# Fitting a minibinder to a bacterial DUF3617 protein

A histidine stands out in this site, on a target loop between two methionines and amid largely nonpolar surroundings. The target is a bacterial DUF3617 domain-containing protein, and its designed partner is a 64-residue minibinder with two helices.

Target: MHNYLYVALISLFISSAWAETPKDMPKRKSGLWDLSMKMDAGPAPMRMQQCVDEKSDDLMQQQGEKQTKANCSKNTFSKAGNRVTSESVCKIGETTATTKAVFSGDFSTAYRGEIHSSYSPPMHGMKESNQTIEAKWLGPCKTGQKPGDVMMPGMGTMNPAEMMKNLPKGVGGR

Starting binder: SKEEIRKILNEIKYIIKPIMVPLIGMLFVLQGDEENKKEEKIIHRIMDILQDINEEIDKILKEL

The predicted pose of the binder on its target:
Amino acid sequence: MHNYLYVALISLFISSAWAETPKDMPKRKSGLWDLSMKMDAGPAPMRMQQCVDEKSDDLMQQQGEKQTKANCSKNTFSKAGNRVTSESVCKIGETTATTKAVFSGDFSTAYRGEIHSSYSPPMHGMKESNQTIEAKWLGPCKTGQKPGDVMMPGMGTMNPAEMMKNLPKGVGGR
Amino acid sequence: SKEEIRKILNEIKYIIKPIMVPLIGMLFVLQGDEENKKEEKIIHRIMDILQDINEEIDKILKEL
Repeated sequence: MHNYLYVALISLFISSAWAETPKDMPKRKSGLWDLSMKMDAGPAPMRMQQCVDEKSDDLMQQQGEKQTKANCSKNTFSKAGNRVTSESVCKIGETTATTKAVFSGDFSTAYRGEIHSSYSPPMHGMKESNQTIEAKWLGPCKTGQKPGDVMMPGMGTMNPAEMMKNLPKGVGGR
Repeated sequence: SKEEIRKILNEIKYIIKPIMVPLIGMLFVLQGDEENKKEEKIIHRIMDILQDINEEIDKILKEL
């Protein structure tokens, strides 16, 4: 249970536009990123920092690729200048989730993402969601931080890529 | 006051939606594997509870 919670959170913040890994897909510059996510037009954003490198991003993308190949009837990606557009149509149980994402900016300094999802039939009453992500590169990761580490103020550090690599089998062991 | 209660209840509803999105992502990652069935059921149960809270808040707001 613990490992799956962290994996899903990171997947939502990073990977919906990059669930498929074409060779020309832009990669984030290695180092420390400051991330701010806001849901709909509502209140204060959720803030976090993530230490990234190509390996930790690749491991997370590999998990998404398995489910994308199995459950998505559409998964397209296009790039025009500094804009990356993604569209997917995926099954989650009996629900079809349609996601359109637009990321813009420079994946070495700062980018912004707008992610719109709709769910038909609604998932537990949720018909749609709109997310805005703003990300800014802060420099090298700090001493003691490892690639894949996610730091949220007041909540400590987690590493979804390490959690997925070390997932116990069966009973959710440890 | 009624206005303060209304404000608090609306803030609670706003918090539920950001929690639901990562739970949907977990269902997507976990599906299709019998080893994950228990986790899938737990997540669905949590999402049901969150939606029940959301609906009850709607009823209360209608009565204020």

Every structure and effect described here is computed, and none is measured. Each mutant is built on and compared with the template, the best design so far.

## The His124 loop and its neighbors

What follows from serine in place of the binder's Asn36 and glutamine in place of Met47? The pair is predicted to diminish binding. Position 36 makes no steady contact either way, while Gln47 still rests on target His124 and adds a hydrogen bond to it. The contacts leave the loss unexplained.

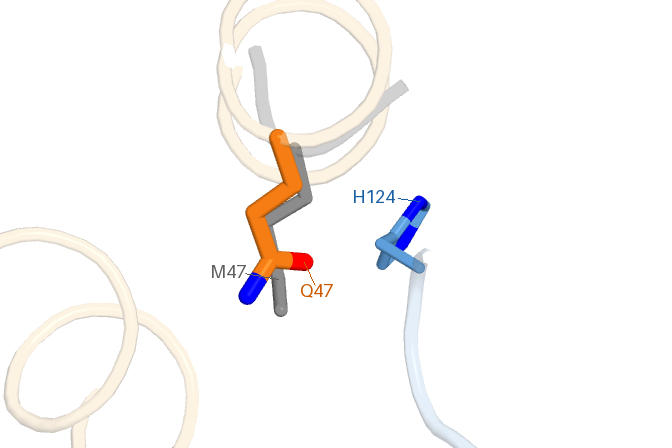
Glutamine in place of Met47 beside His124, with the old side chain gray, the new one orange and the target blue. Each close-up shows one of several predicted models, with close polar atoms joined by dashes; the text goes by what most predictions agree on, which may be fewer bonds.

What about glycine in place of Pro22 and histidine in place of Gln51? This mutant is predicted to stabilize the complex and becomes the template. Gly22 only grazes the target. His51 keeps glutamine's packing against target His124 and Gly125 and adds a hydrogen bond to the His124 backbone. That may secure the loop, though either mutation could be responsible.

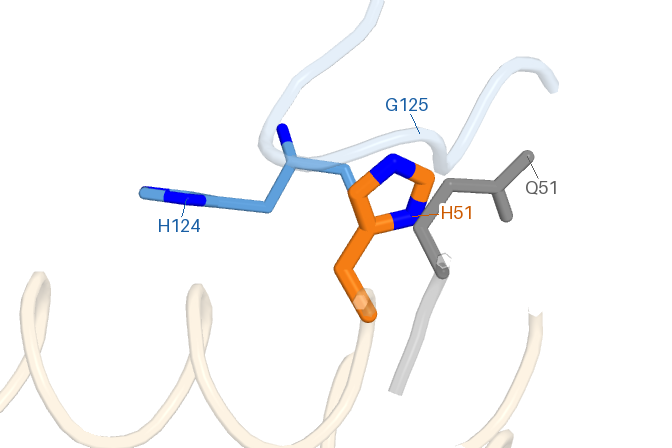
Histidine in place of Gln51, with target His124 and Gly125.

How does the binder take phenylalanine in place of Leu23 and threonine in place of Ile49? Binding is predicted to stay about level, so the template stands. Position 23 trades target Ala8 for Tyr4, apparently an even exchange, and position 49 has no lasting contact.

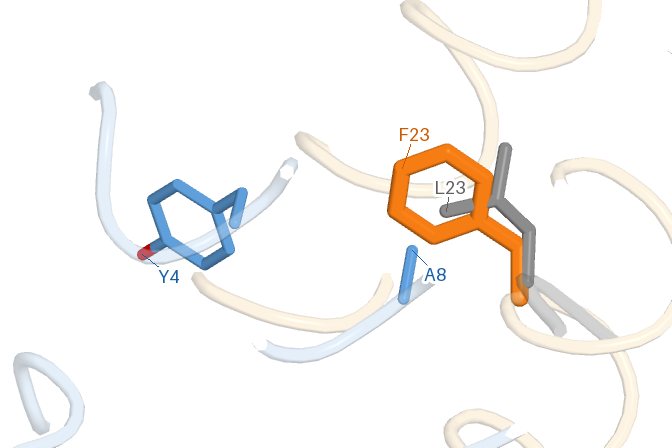
Phenylalanine in place of Leu23, with target Tyr4 and Ala8.

## The strand around Met39 and nearby surfaces

Suppose we put phenylalanine in place of Pro18, lysine in place of Met20 and threonine in place of Ile24? Together they are predicted to boost binding, and all three enter the template. Proline reached only target Met39, whereas Phe18 spreads across Met37, Lys38, Met39 and Met46. A broad ring suits these flexible, greasy chains, and removing proline may also steady the helix.

Lys20 keeps target Met126 and exchanges packing on His124 for a hydrogen bond to its backbone. The smaller Thr24 retains only target Met123. The credit cannot be divided among them.

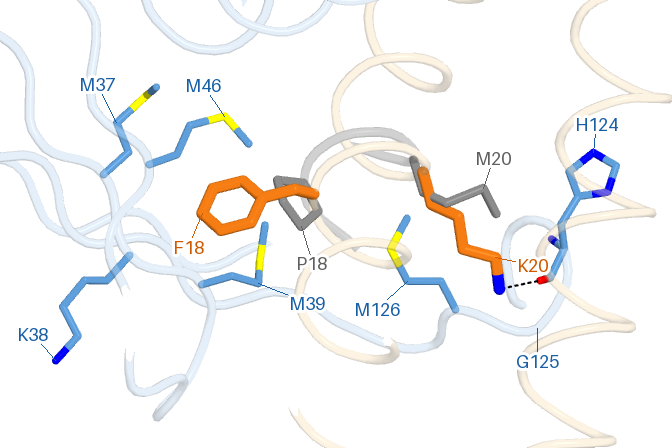
Phenylalanine in place of Pro18 and lysine in place of Met20, with target Met37, Lys38, Met39, Met46, His124 and Met126.

And isoleucine in place of Val21, with valine in place of Asp48? The combination is predicted to be harmful. Ile21 gives up target Leu12 and reaches polar Ser129 and Gln131, while Val48 cannot make aspartate's hydrogen bond to target His124. Either mismatch could account for the loss.

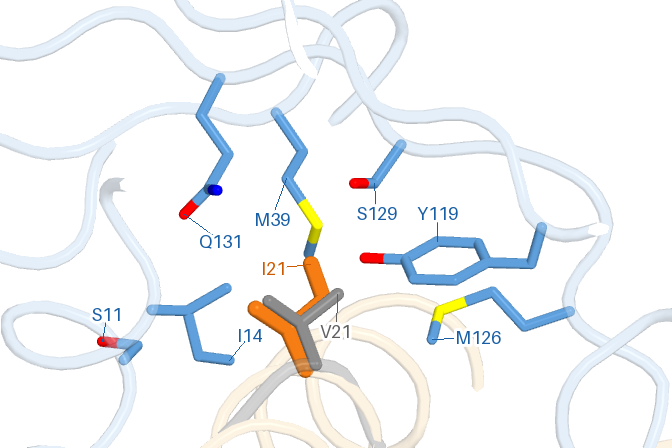
Isoleucine in place of Val21, with target Met39, Met126, Ser129 and Gln131.

What happens with histidine in place of Lys17 and tyrosine in place of Asn36? The mutant is predicted to destabilize the complex. Lys17 forms a salt bridge with target Asp40 and a hydrogen bond to the Glu128 backbone. Shorter and mostly neutral, histidine replaces both with a hydrogen bond to Asp40. Tyr36 gains target Leu167, seemingly without compensating.

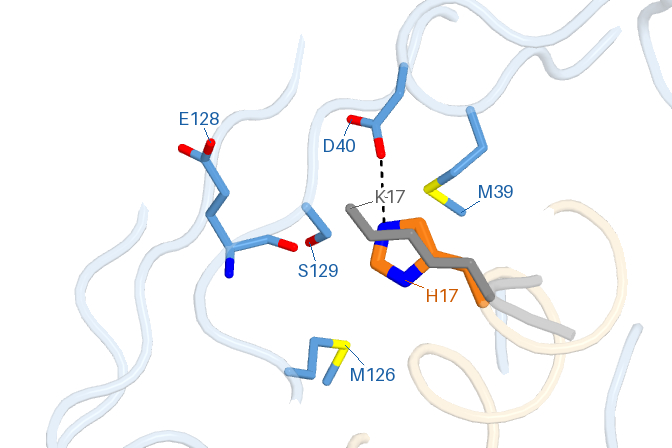
Histidine in place of Lys17, with target Asp40 and Glu128.

Now what of threonine in place of Gly25 and phenylalanine in place of Val29? These are predicted to be harmless, but are not kept. Thr25 settles against target Leu12 and Trp18, and Phe29 adds Gln63 and Gly64. The binder's Gln31, however, loses its backbone hydrogen bond to target Gln67, perhaps offsetting the extra packing.

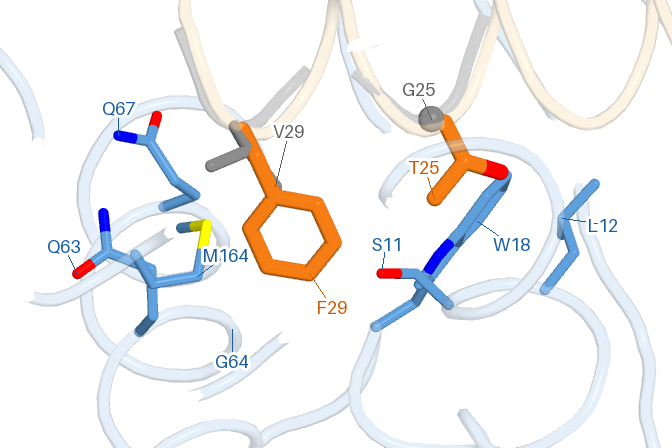
Phenylalanine in place of Val29 and threonine in place of Gly25, with target Leu12, Trp18, Gln63 and Gly64.

Does the picture change with histidine in place of Phe18 and phenylalanine in place of Leu23? Predicted binding hardly moves. His18 covers the same target residues as phenylalanine, suggesting that a flat ring matters more here than strict hydrophobicity. Phe23 finds no steady partner.

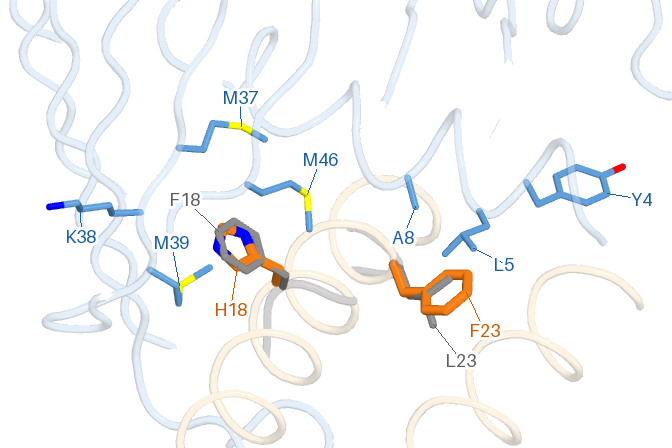
Histidine in place of Phe18 and phenylalanine in place of Leu23, with target Ala8, Met37, Met39 and Met46.

What comes of histidine in place of Lys17, glycine in place of Glu35 and glutamate in place of Lys62? This set is predicted to diminish binding. Positions 35 and 62 have little or no contact, so suspicion falls on the missing salt bridge to target Asp40, although glycine could also loosen the second helix.

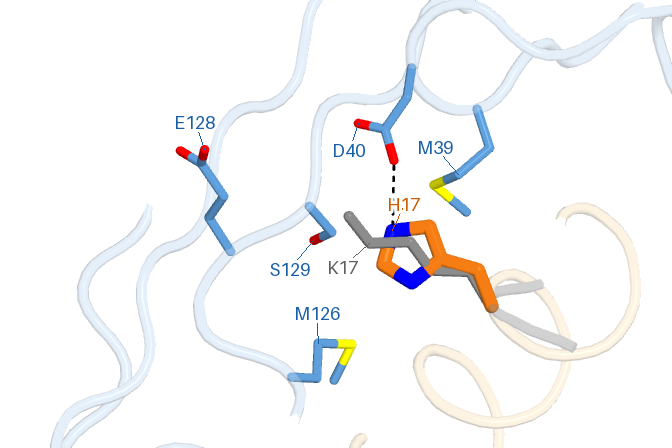
Histidine in place of Lys17, with target Met39, Asp40 and Met126.

Consider histidine in place of Lys17, phenylalanine in place of Lys20 and lysine in place of Glu39: how do they fare? They are predicted to destabilize the complex, and the binder shifts. His17 now holds the target's Glu128 backbone but still lacks the salt bridge, which again points to charge. Phe20 also forfeits the hydrogen bond to target His124, while Lys39 meets target Leu167.

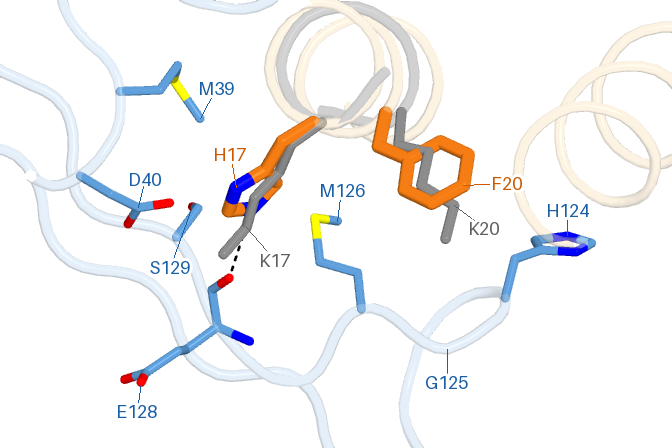
Histidine in place of Lys17 and phenylalanine in place of Lys20, with target Asp40, His124 and Glu128.

## The Gln67 helix and the rim

What do leucine in place of Ile15 and phenylalanine in place of Val29 bring? The predicted effect is neutral. Position 15 has no steady contact. Phe29 swaps target Met164 for Gln63 and Gly64 but keeps its backbone hydrogen bond to Gln67, a bond that needs no particular side chain.

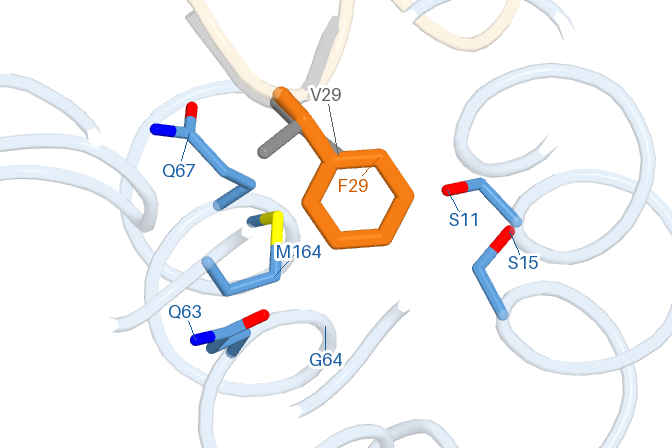
Phenylalanine in place of Val29, with target Gln63, Gly64, Gln67 and Met164.

What if phenylalanine in place of Val29 comes with isoleucine in place of Glu39? The complex is predicted to be about as stable as before. The ring touches target Ser11, Gln63, Gly64 and Met164, while the binder's Gln31 lets go of target Gln67 and Ile39 merely brushes the target. Bulk at position 29 seems to buy nothing.

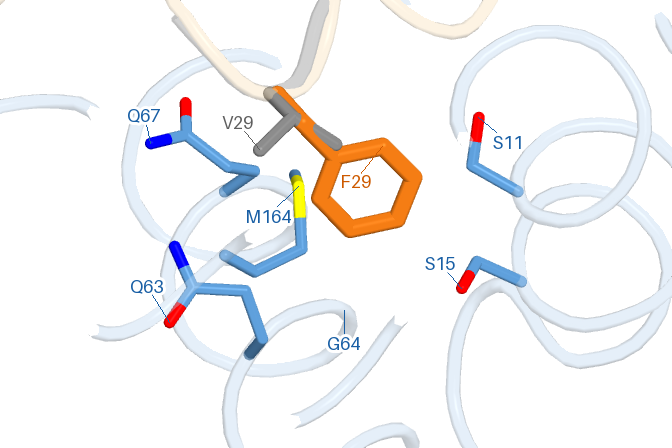
Phenylalanine in place of Val29, with target Ser11, Gln63, Gly64 and Met164.

How about glutamate in place of the binder's Lys38 and isoleucine in place of Glu39? Both together are predicted to be harmless, and the template stays. Neither new side chain holds the target, which probably explains why even a charge reversal is tolerated.

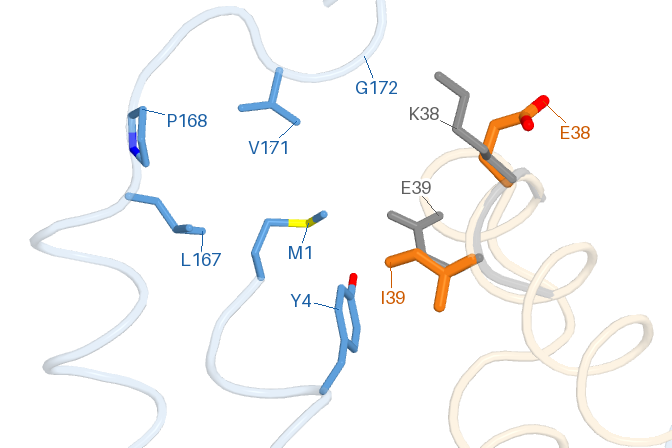
Isoleucine in place of Glu39 and glutamate in place of Lys38, with target Tyr4, Leu167 and Pro168.

## Around Ile92 and Met123

Where do histidine in place of Lys17, tyrosine in place of Gln31 and methionine in place of Ile46 lead? They are predicted to diminish binding sharply. The salt bridge to target Asp40 disappears again. Tyr31 lies against target Asn71, Lys91, Ile92 and Gly93 but loses glutamine's hydrogen bonds to the Lys91 and Gly93 backbone, which may deepen the loss. Met46 has no steady contact.

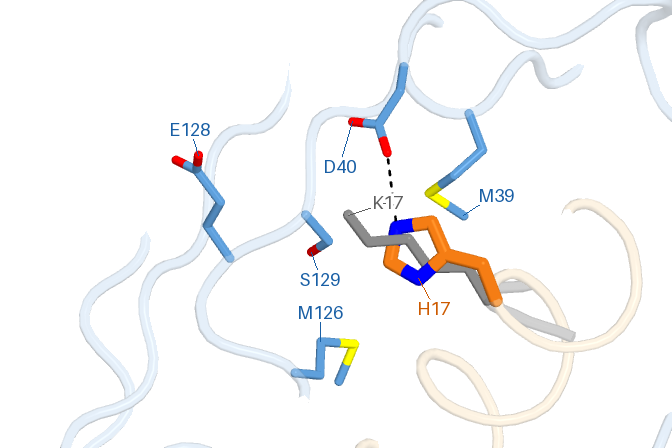
Histidine in place of Lys17, with target Asp40, Glu128 and Ser129.

What should we expect from threonine in place of Ile19 and isoleucine in place of Leu27? Binding is predicted to remain much the same. Thr19 leaves target Leu5, while Ile27 leans more firmly on target Ile92, so one small nonpolar contact may replace another.

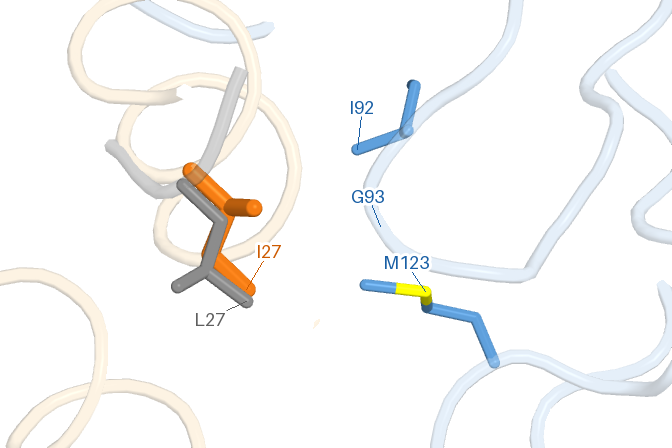
Isoleucine in place of Leu27, with target Ile92 and Met123.

And aspartate in place of Thr24, serine in place of Gly25 and aspartate in place of Met26? This mutant is predicted to be very harmful, and the binder moves. Asp24 hydrogen-bonds to target His124 and Ser25 meets Ile92, but Asp26 abandons target Tyr4 and Ala8. The binder's Lys17 also stops packing on target Met39 and Asp40. Charges beside nonpolar surfaces probably cost more than the new bond repays.

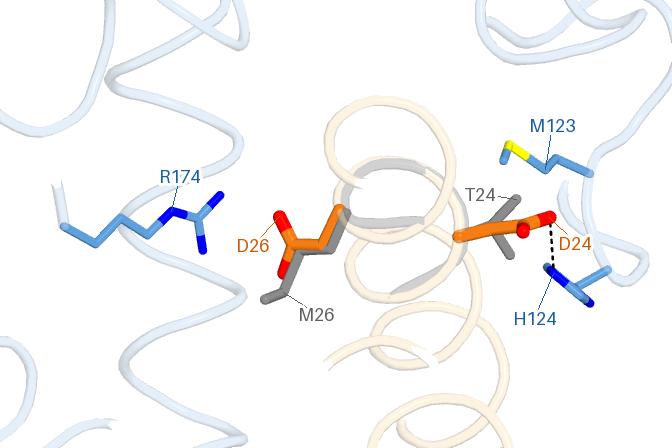
Aspartate in place of Thr24 and of Met26, with target Met123 and His124 and the old binder laid onto the new pose.

What results from asparagine in place of Glu11, glutamate in place of Tyr14 and valine in place of Phe28? The trio is predicted to destabilize the complex. Asn11 moves from target Pro43 to Ala44, and Glu14 loses Ala41 and Pro43 despite bonding to the Met39 backbone. Val28 keeps target Cys90 and Ile92 but loses Gln67 and Cys72, and the backbone bonds to Gln67 give way to bonds with Asn71. Removing either aromatic ring could be costly.

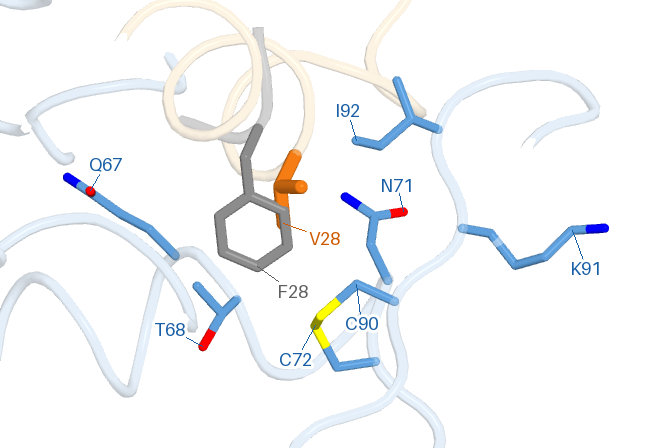
Valine in place of Phe28, with target Gln67, Asn71, Cys72, Cys90 and Ile92.

How does the design respond to isoleucine in place of Met26, serine in place of Phe28 and isoleucine in place of Glu39? Binding is predicted to diminish greatly. No reliable arrangement of the complex emerges, so new contacts cannot be read. Small, polar serine plausibly leaves the nonpolar patch at target Cys90 and Ile92 uncovered, though Ile26 may contribute.

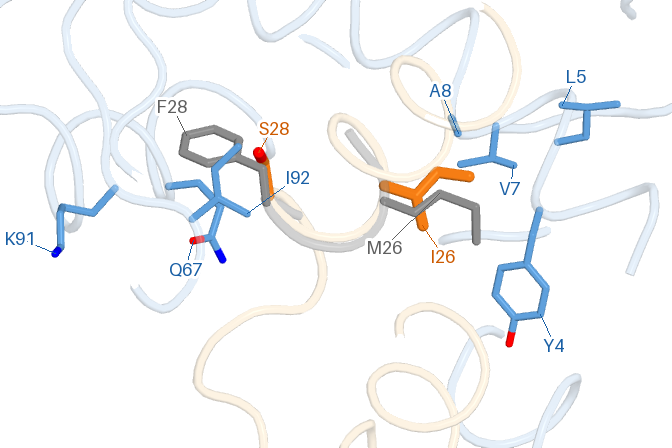
Serine in place of Phe28 and isoleucine in place of Met26, laid onto the template's pose, with target Tyr4, Ala8, Gln67 and Ile92.

## The interface as a whole

The best design carries Phe18, Lys20, Gly22, Thr24 and His51. It is predicted to bind better than the starting binder, with a confidently modelled interface.

Final binder: SKEEIRKILNEIKYIIKFIKVGLTGMLFVLQGDEENKKEEKIIHRIMDILHDINEEIDKILKEL

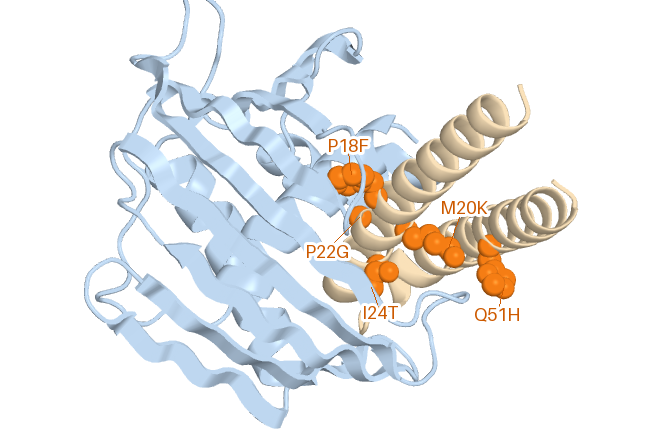
The final complex, with the target pale blue, the binder pale orange and side chains that differ from the start as orange spheres.

What does this target want? Mutations always come in groups here, so each preference is an inference. The predictions favor lysine at binder position 17 facing target Asp40, a flat ring at 18 over the Met39 strand, and a large aromatic at 28 against Cys90 and Ile92. They favor hydrogen bonds from the binder's Lys20, His44, Asp48 and His51 to target His124, and from Gln31 to the target backbone near Ile92. The binder's Tyr14, Val21, Met26 and Met47 supply supporting packing, while positions 23, 29, 38 and 39 appear tolerant.

The predictions argue against histidine at 17, acidic side chains at 24 and 26, a smaller residue at 28, and trading the hydrogen bonds at 31 or 48 for packing.